The target is thioredoxin from Actinomycetes.

Target sequence: MATQTLTSQNFDEIVTGNDVVLVDFWADWCGPCKAFAPTFETSSEQHPDVVHGKVDTEAEQSLAAAANIRSIPTIMAFREGVLVFAQPGALPPAALEDLVSQVKGLDMDDVRKQLAEQEQQQQQS

Starting nanobody sequence: QVQLVETGGGLVQPGGSLRLSCTASGFTVEDYDMTWYRQAPGKQRELVAVIFEVYNLTNYTDSVRGRFTISRDNTKNMVYLQMNSLKPEDTAVYYCNVFGSESWGQGTQVTVSS

Structure prediction before any mutation:
Amino acid sequence: MATQTLTSQNFDEIVTGNDVVLVDFWADWCGPCKAFAPTFETSSEQHPDVVHGKVDTEAEQSLAAAANIRSIPTIMAFREGVLVFAQPGALPPAALEDLVSQVKGLDMDDVRKQLAEQEQQQQQS
Amino acid sequence: QVQLVETGGGLVQPGGSLRLSCTASGFTVEDYDMTWYRQAPGKQRELVAVIFEVYNLTNYTDSVRGRFTISRDNTKNMVYLQMNSLKPEDTAVYYCNVFGSESWGQGTQVTVSS
Repeated sequence: MATQTLTSQNFDEIVTGNDVVLVDFWADWCGPCKAFAPTFETSSEQHPDVVHGKVDTEAEQSLAAAANIRSIPTIMAFREGVLVFAQPGALPPAALEDLVSQVKGLDMDDVRKQLAEQEQQQQQS
Repeated sequence: QVQLVETGGGLVQPGGSLRLSCTASGFTVEDYDMTWYRQAPGKQRELVAVIFEVYNLTNYTDSVRGRFTISRDNTKNMVYLQMNSLKPEDTAVYYCNVFGSESWGQGTQVTVSS
């Protein structure tokens, strides 16, 4: 099992301490979450250089609220501690592979520049 | 009914430029991660460019980085792909899609030939 349980106690350390982190927000009562779990687990075995974290939203209600989780499953991706992807819903295997590839390929200087520009635009709106 | 219609393809000489357009209906492109993919004859469809919903971050496959630019116009509900310095290896049918969707439109053919 290559996936890792994330909690309020280790989330920040794991996200900031690793180059690429994917996070699957799930709950035991969530059928689509359970259907997605094998796809996420397969990705974790294929990409040992990418942290695949799982957050049990029932056990980690404060973390889920802080992450603004409104529905599950939700997939997030972080690159060098920066949130670069957040989407409700499971991903097909090919799309998850594309996500890993794109996150690894991000130019983080460009990402930080775009984030600064976006923050200015939101303040003007 | 969700629909994506790609336009703007054509025949162009190497070094030329094209601008592809993607018209979306049935949903708001602003709320989604939007992509361009391409498929050359006999090859698998490959991701070319993405514009993420998060802060409109953009990224590209290495072979097009610096030459292609993805953008969107939320007031027109459209996504664009500006393709500059085109090469014969860019020849493909280009598809616009929501990231993670397996529902594809007809695409638009781009042919780069001297």

All structures and effects on binding described here were computed, and none was measured at the bench.

In round 1, mutating the binder's phenylalanine 52 to tyrosine lowered predicted binding. Phe52 (counting straight along the chain, with no antibody numbering scheme) sat in CDR2 and rested against Phe85, on a strand of the target. With tyrosine there, the complex could no longer be modelled reliably. The only addition was a hydroxyl, so my guess is that this greasy spot offered it too little room or no hydrogen-bonding partner. The starting design remained the template.

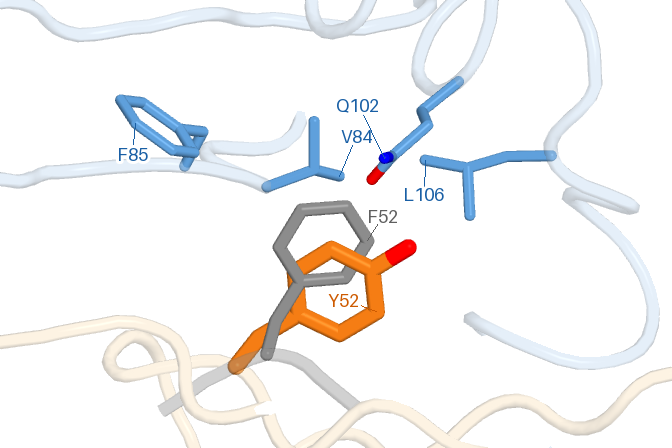
Phenylalanine 52 to tyrosine, with the old side chain in gray, the new one in orange, and target residues Val84, Phe85, Gln102 and Leu106 in blue. These views use one predicted model apiece and draw its polar contacts as dashes; some don't hold up in repeat predictions, and the text doesn't count them.

As for round 2, valine 50 to glutamine in CDR2, the binder was predicted to bind about as well as before. Valine had leaned on the target's helical Gln102, and glutamine hydrogen-bonded to it instead. Elsewhere, binder Asp31 gained a salt bridge to target Arg70, and binder Tyr32 reached target Gln87 and Pro88. Meanwhile, binder Tyr37 lost its hydrogen bond to target Asp98, Leu47 left target Gln102, and Phe52 left target Phe85. The gains and losses seemed to cancel, and the template kept valine.

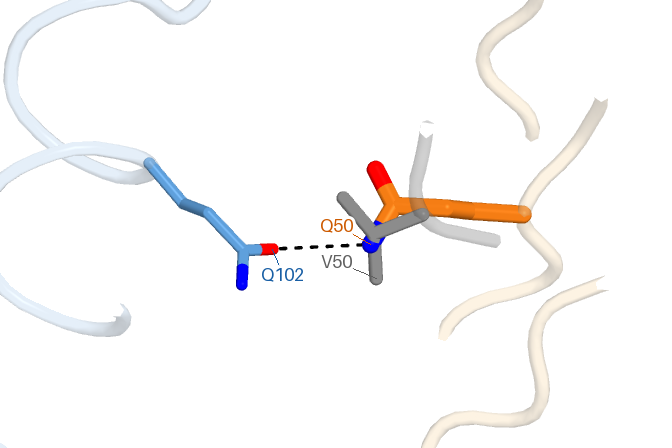
Valine 50 to glutamine, beside the target's Gln102.

Round 3 placed asparagine 59 to methionine in the template, which appeared unfavorable to predicted binding. This CDR2 asparagine had hydrogen-bonded to both the backbone and the side chain of target Gln102, while also touching target Leu106. The methionine variant had no trustworthy docked arrangement. An amide can both donate and accept hydrogen bonds, and methionine is a poor stand-in for that, which probably explained the loss. Asn59 stayed.

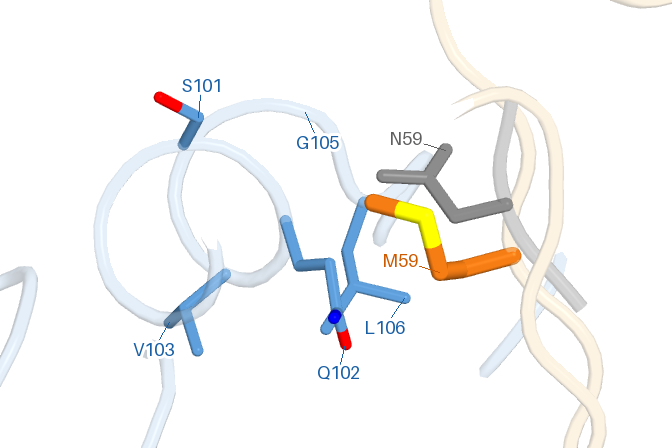
Asparagine 59 to methionine, near target Ser101, Gln102, Val103, Gly105 and Leu106.

In round 4 the binder was altered by aspartate 33 to asparagine in CDR1 and phenylalanine 99 to leucine in CDR3. Its predicted grip on the target tightened. Asn33 kept the aspartate's contact with target Phe85 and added a hydrogen bond to target Gln87. The binder's Phe99 had spread over target Phe85, Ala95, Asp98 and Leu99. The smaller leucine held on to only Phe85 among these, but its backbone now bonded to Gln87. The backbone of framework Tyr60 also gained a hydrogen bond to target Gln102.

Dropping a charge and trimming a ring may have let the loops settle against the target's strand, though I could not credit either mutation alone. Both went into the new template.

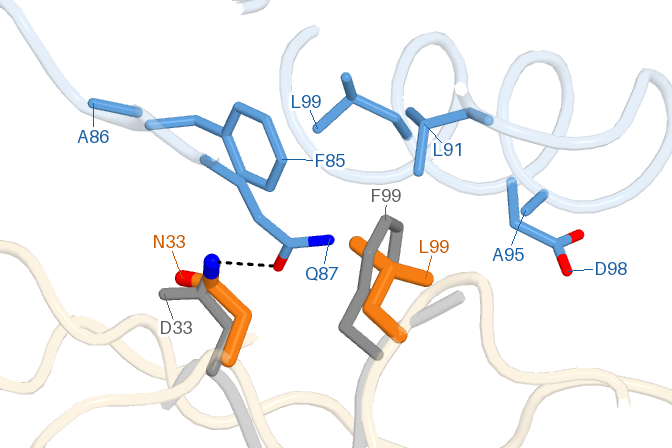
Aspartate 33 to asparagine and phenylalanine 99 to leucine, with target Phe85, Ala86, Gln87, Ala95, Asp98 and Leu99.

The way I saw round 5, asparagine 33 to phenylalanine was a loss for predicted binding. The ring touched target Phe85 and Gln102, and the link to Gln87 now came from the binder's backbone. Binder Phe52 and Glu53 picked up contacts too. However, binder Tyr37 stopped packing against target Asp98, and Asn59 lost both its bond to the Gln102 backbone and its contact with Leu106. The bulk seemed to have shifted the binder at the expense of its hold on the helix, so Asn33 was retained.

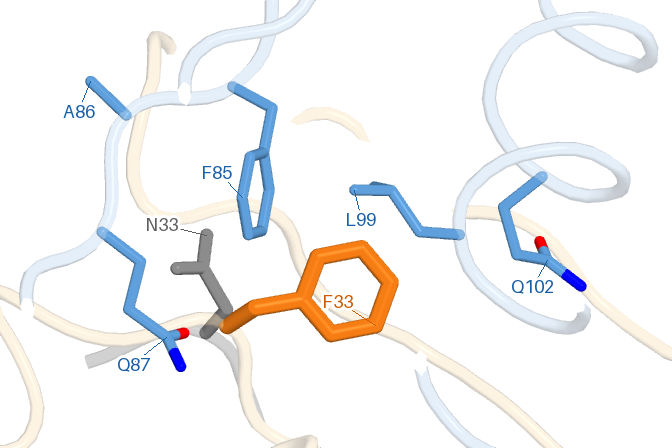
Asparagine 33 to phenylalanine, with target Phe85, Ala86, Gln87, Leu99 and Gln102.

My note on round 6, glutamate 53 to valine, was that it seemed to hurt predicted binding. Neither residue at this CDR2 position made a lasting contact with the target, so the contacts did not explain the result. An effect on the loop's shape was one possibility. The template kept glutamate.

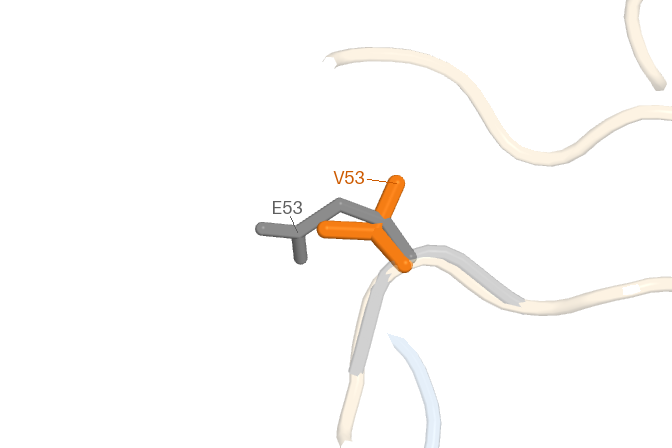
Glutamate 53 to valine, with no target residue near enough to draw.

In round 7, phenylalanine 52 to methionine together with leucine 57 to tyrosine lowered predicted binding sharply. In the template, these CDR2 residues had covered a hydrophobic stretch of the target, with Phe52 on Phe85 and Leu57 on Val84 and Val111. The variant could not be placed with any certainty. Methionine's flexibility or tyrosine's bulk could have been responsible, and neither mutation was kept.

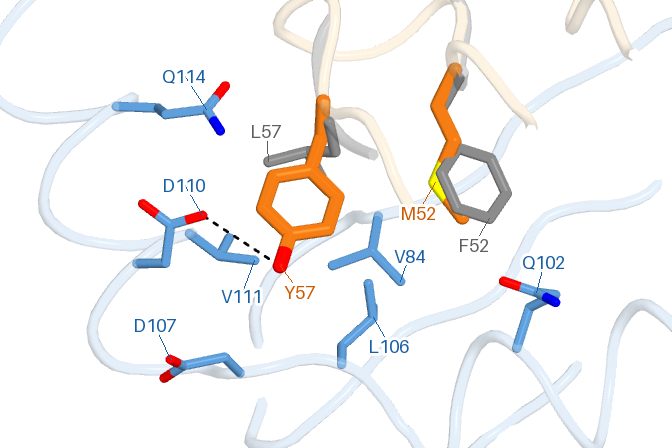
Phenylalanine 52 to methionine and leucine 57 to tyrosine, near target Val84, Gln102, Leu106, Val111 and Gln114.

As for round 8, asparagine 33 to tyrosine with leucine 99 to aspartate, the binder ended up binding far worse in the prediction. Both original residues had touched target Phe85 and hydrogen-bonded to Gln87, and no dependable complex emerged without them. A ring at 33 had already fared poorly, and aspartate would have put a charge beside Phe85, not far from the target's own Asp98. Either could have done the damage, and the template was unchanged.

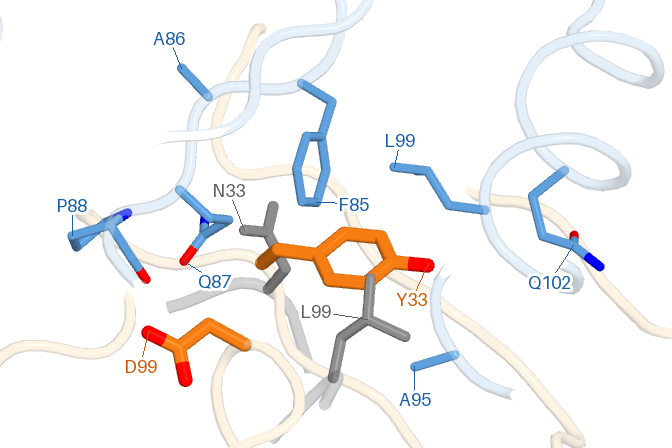
Asparagine 33 to tyrosine and leucine 99 to aspartate, with target Phe85, Gln87, Ala95, Leu99 and Gln102.

Round 9 put leucine 57 to isoleucine into the template, and it seemed inconsequential for predicted binding. Isoleucine lay against target Val84 and Val111, just as leucine had. The patch apparently accepted an aliphatic side chain of this size with either branching pattern. Leucine stayed.

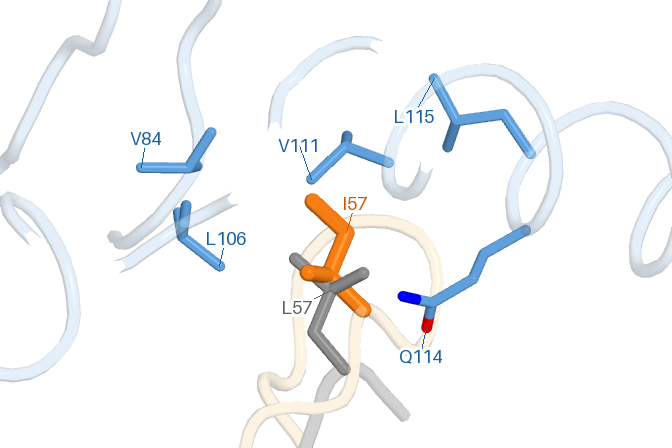
Leucine 57 to isoleucine, among target Val84, Leu106, Val111, Gln114 and Leu115.

In round 10 the binder was altered by tyrosine 55 to leucine, and its predicted grip tightened greatly. The CDR2 tyrosine had lain on Leu115 and Gln118 of the target's C-terminal helix. Leucine kept both and added Gln114. Nearby, binder Phe52 reached target Leu99 and Leu106, and binder Leu57 also met Leu106, although Asn59 let go of it. I inferred that leucine fitted the helix more snugly than the long aromatic ring, letting the rest of CDR2 sink into the hydrophobic surface. This design became the template.

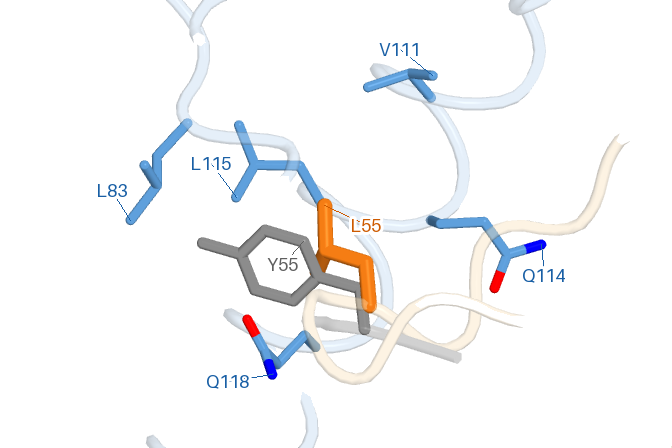
Tyrosine 55 to leucine, with target Leu83, Val111, Gln114, Leu115 and Gln118.

As I read round 11, phenylalanine 52 to tryptophan plus leucine 57 to isoleucine was a large loss for predicted binding. Tryptophan kept the contacts with target Phe85, Leu99 and Leu106 and added Val84, Gln102 and Val103. Ile57 left Val84 and Leu106 and picked up Leu115. Binder Tyr32 and Val54 gained contacts, but Tyr37 and Leu47 stopped packing on target Asp98, and Val50 came off Gln102.

Since isoleucine alone had been harmless in the previous template, I suspected that the indole was levering the framework away from the helix. A side chain can touch more of the target while the binder as a whole fits worse. Neither mutation was carried forward.

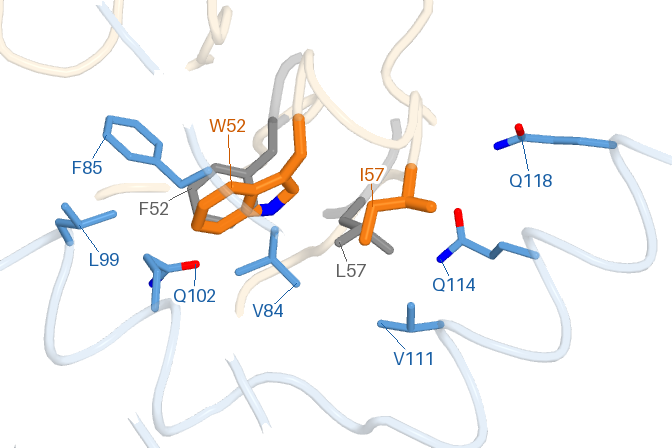
Phenylalanine 52 to tryptophan and leucine 57 to isoleucine, with target Val84, Phe85, Leu99, Gln102, Val111 and Gln114.

My comment on round 12, leucine 55 to valine, was that it seemed to hurt predicted binding badly. Valine still touched target Leu115 and made a backbone hydrogen bond to Gln118, but it no longer packed against Gln114 or Gln118. Binder Phe52 lost target Leu99, and Leu57 lost Leu106, which returned to Asn59. That undid much of the packing that had arrived with leucine. Valine was probably too short where tyrosine had been too bulky, and Leu55 stayed.

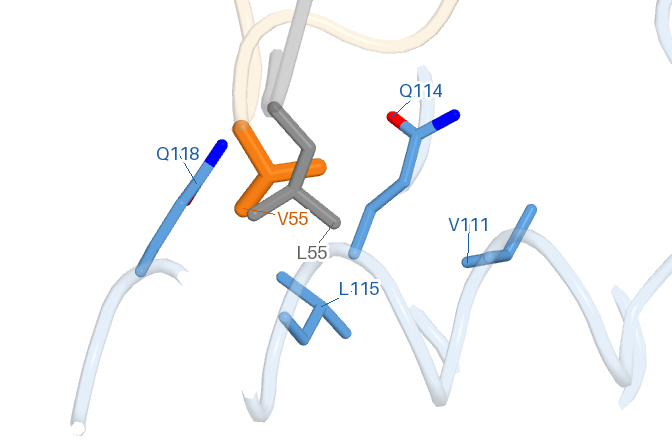
Leucine 55 to valine, beside target Val111, Gln114, Leu115 and Gln118.

In round 13, phenylalanine 52 to isoleucine with valine 54 to leucine kept predicted binding steady. Ile52 held target Phe85 but gave up Leu99 and Leu106. Leu54, also in CDR2, kept valine's contacts with target Val84 and Phe85, extended to Leu83, and bonded to Gln118 through its backbone. Binder Leu55 traded Gln118 for Val84. The larger residue at 54 may have compensated for the smaller one at 52, though neither was tested alone. The template stayed as it was.

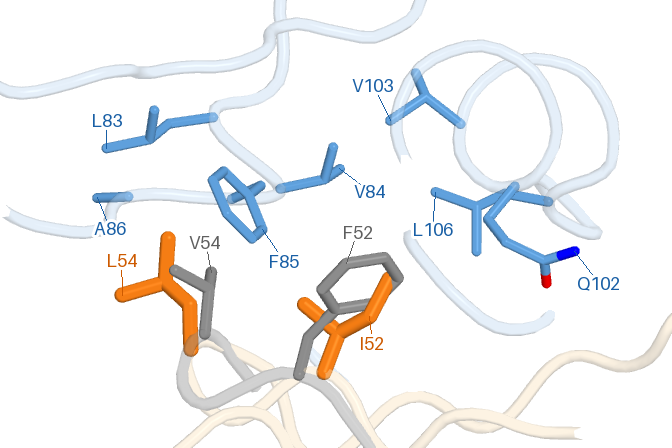
Phenylalanine 52 to isoleucine and valine 54 to leucine, with target Leu83, Val84, Phe85, Ala86 and Leu106.

As for round 14, leucine 57 to isoleucine, now alongside Leu55, the binder was expected to bind about as well as before. Ile57 retained target Val84, Val111 and Gln114 but lost Leu106, as did binder Phe52. Binder Val54 gained target Leu83 and Ala86, while Leu55 moved from Gln118 to Val84. The template kept leucine. Because this was the very background used in round 11, the result pointed more firmly to tryptophan as the cause of that drop.

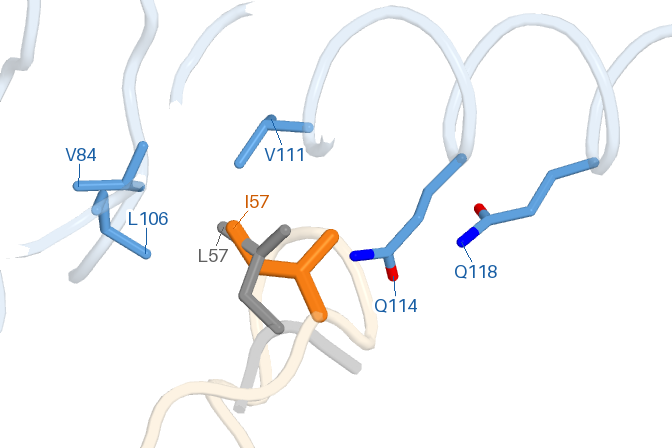
Leucine 57 to isoleucine, with target Val84, Leu106, Val111, Gln114 and Gln118.

Round 15 placed leucine 55 to proline and leucine 99 to asparagine in the template, and the pair looked strongly unfavorable to predicted binding. The binder's Leu55 had rested on target Gln114, Leu115 and Gln118, and its Leu99 on Phe85. No convincing bound structure was obtained for the variant. Proline lacks leucine's reach and constrains the backbone, while asparagine would bring a polar amide to an aromatic surface. I could not separate their effects, and both leucines stayed.

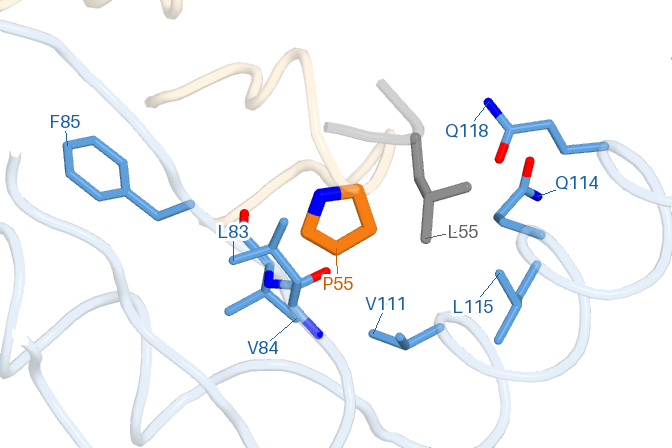
Leucine 55 to proline, with the variant laid onto the earlier design's pose, near target Val84, Val111, Gln114, Leu115 and Gln118.

In round 16 the binder was altered by leucine 99 to glutamine, which loosened its predicted grip severely. Leucine had packed against target Phe85 and bonded to Gln87 through its backbone, whereas the glutamine variant's placement was uncertain. Glutamine has the same backbone groups, so the likely problem was its polar side chain. That agreed with the paired aspartate and asparagine variants and suggested that this position needed a hydrophobic residue. The template kept leucine.

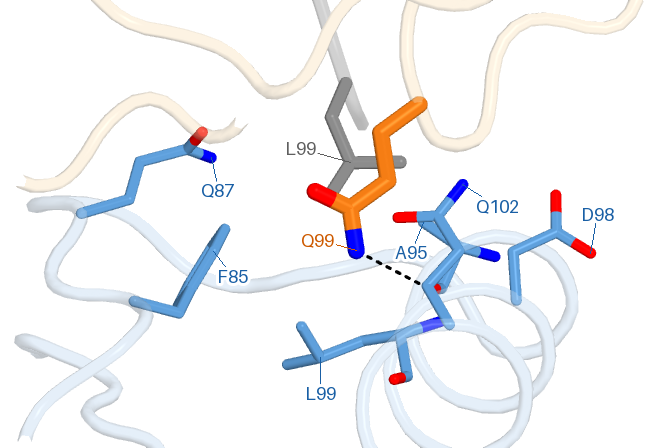
Leucine 99 to glutamine, with target Phe85, Gln87, Ala95, Asp98, Leu99 and Gln102.

To my eye, round 17, valine 50 to alanine with leucine 57 to phenylalanine, was a heavy loss for predicted binding. Val50 had supported target Gln102, and Leu57 had nestled among target Val84, Leu106, Val111 and Gln114. The variant gave no reliable binding geometry. Alanine may have left a gap, or phenylalanine may have crowded its site. Both designs with a ring at 57 did very poorly, but each carried another mutation. The template was unchanged.

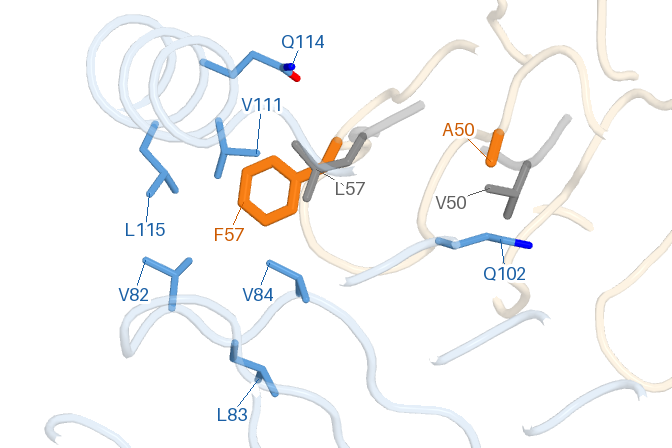
Valine 50 to alanine and leucine 57 to phenylalanine, with target Leu83, Val84, Gln102, Val111, Gln114 and Leu115.

The best design overall was the round 10 template, carrying aspartate 33 to asparagine, tyrosine 55 to leucine and phenylalanine 99 to leucine. It was predicted to bind far better than the starting nanobody, and its interface was modelled with confidence.

Final sequence: QVQLVETGGGLVQPGGSLRLSCTASGFTVEDYNMTWYRQAPGKQRELVAVIFEVLNLTNYTDSVRGRFTISRDNTKNMVYLQMNSLKPEDTAVYYCNVLGSESWGQGTQVTVSS

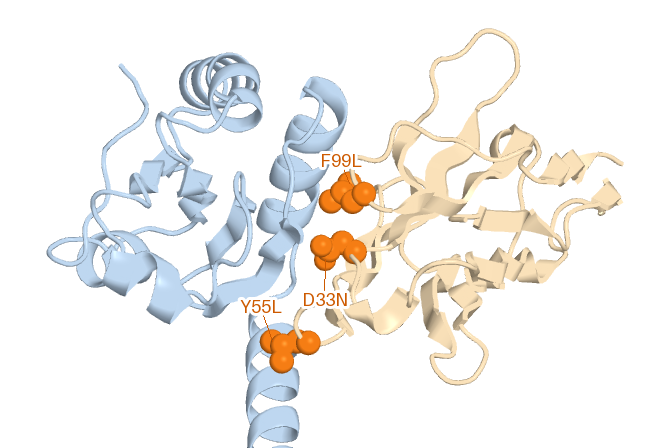
The whole final complex, with the target in pale blue, the binder in pale orange, and the side chains that differ from the start as orange spheres.

Taken together, the predictions favored a binder that covered the target's Val84 and Phe85 strand and the neighboring Leu99, Leu106, Val111 and Leu115 with well-fitted hydrophobic side chains. On the binder, that meant leucine at 55, leucine or isoleucine at 57, and a nonpolar residue such as leucine at 99. Phenylalanine at 52 and valine at 54 suited the strand, and isoleucine and leucine at those positions did about as well as a pair.

Around that core, the predictions favored small amides: binder Asn33 bonding to target Gln87 and the Ala86 backbone, and Asn59 bonding to target Gln102. Binder Tyr37, Leu47, Val50 and Tyr60 completed the hold on the helix bearing Asp98 and Gln102, with glutamine tolerated at 50 in the starting design.

The choices to avoid, by these predictions, were tyrosine or tryptophan at 52, tyrosine or valine at 55, a ring at 33, methionine at 59, valine at 53 and a polar residue at 99. Rings at 57 and proline at 55 were also suspect, though they were tried only in pairs.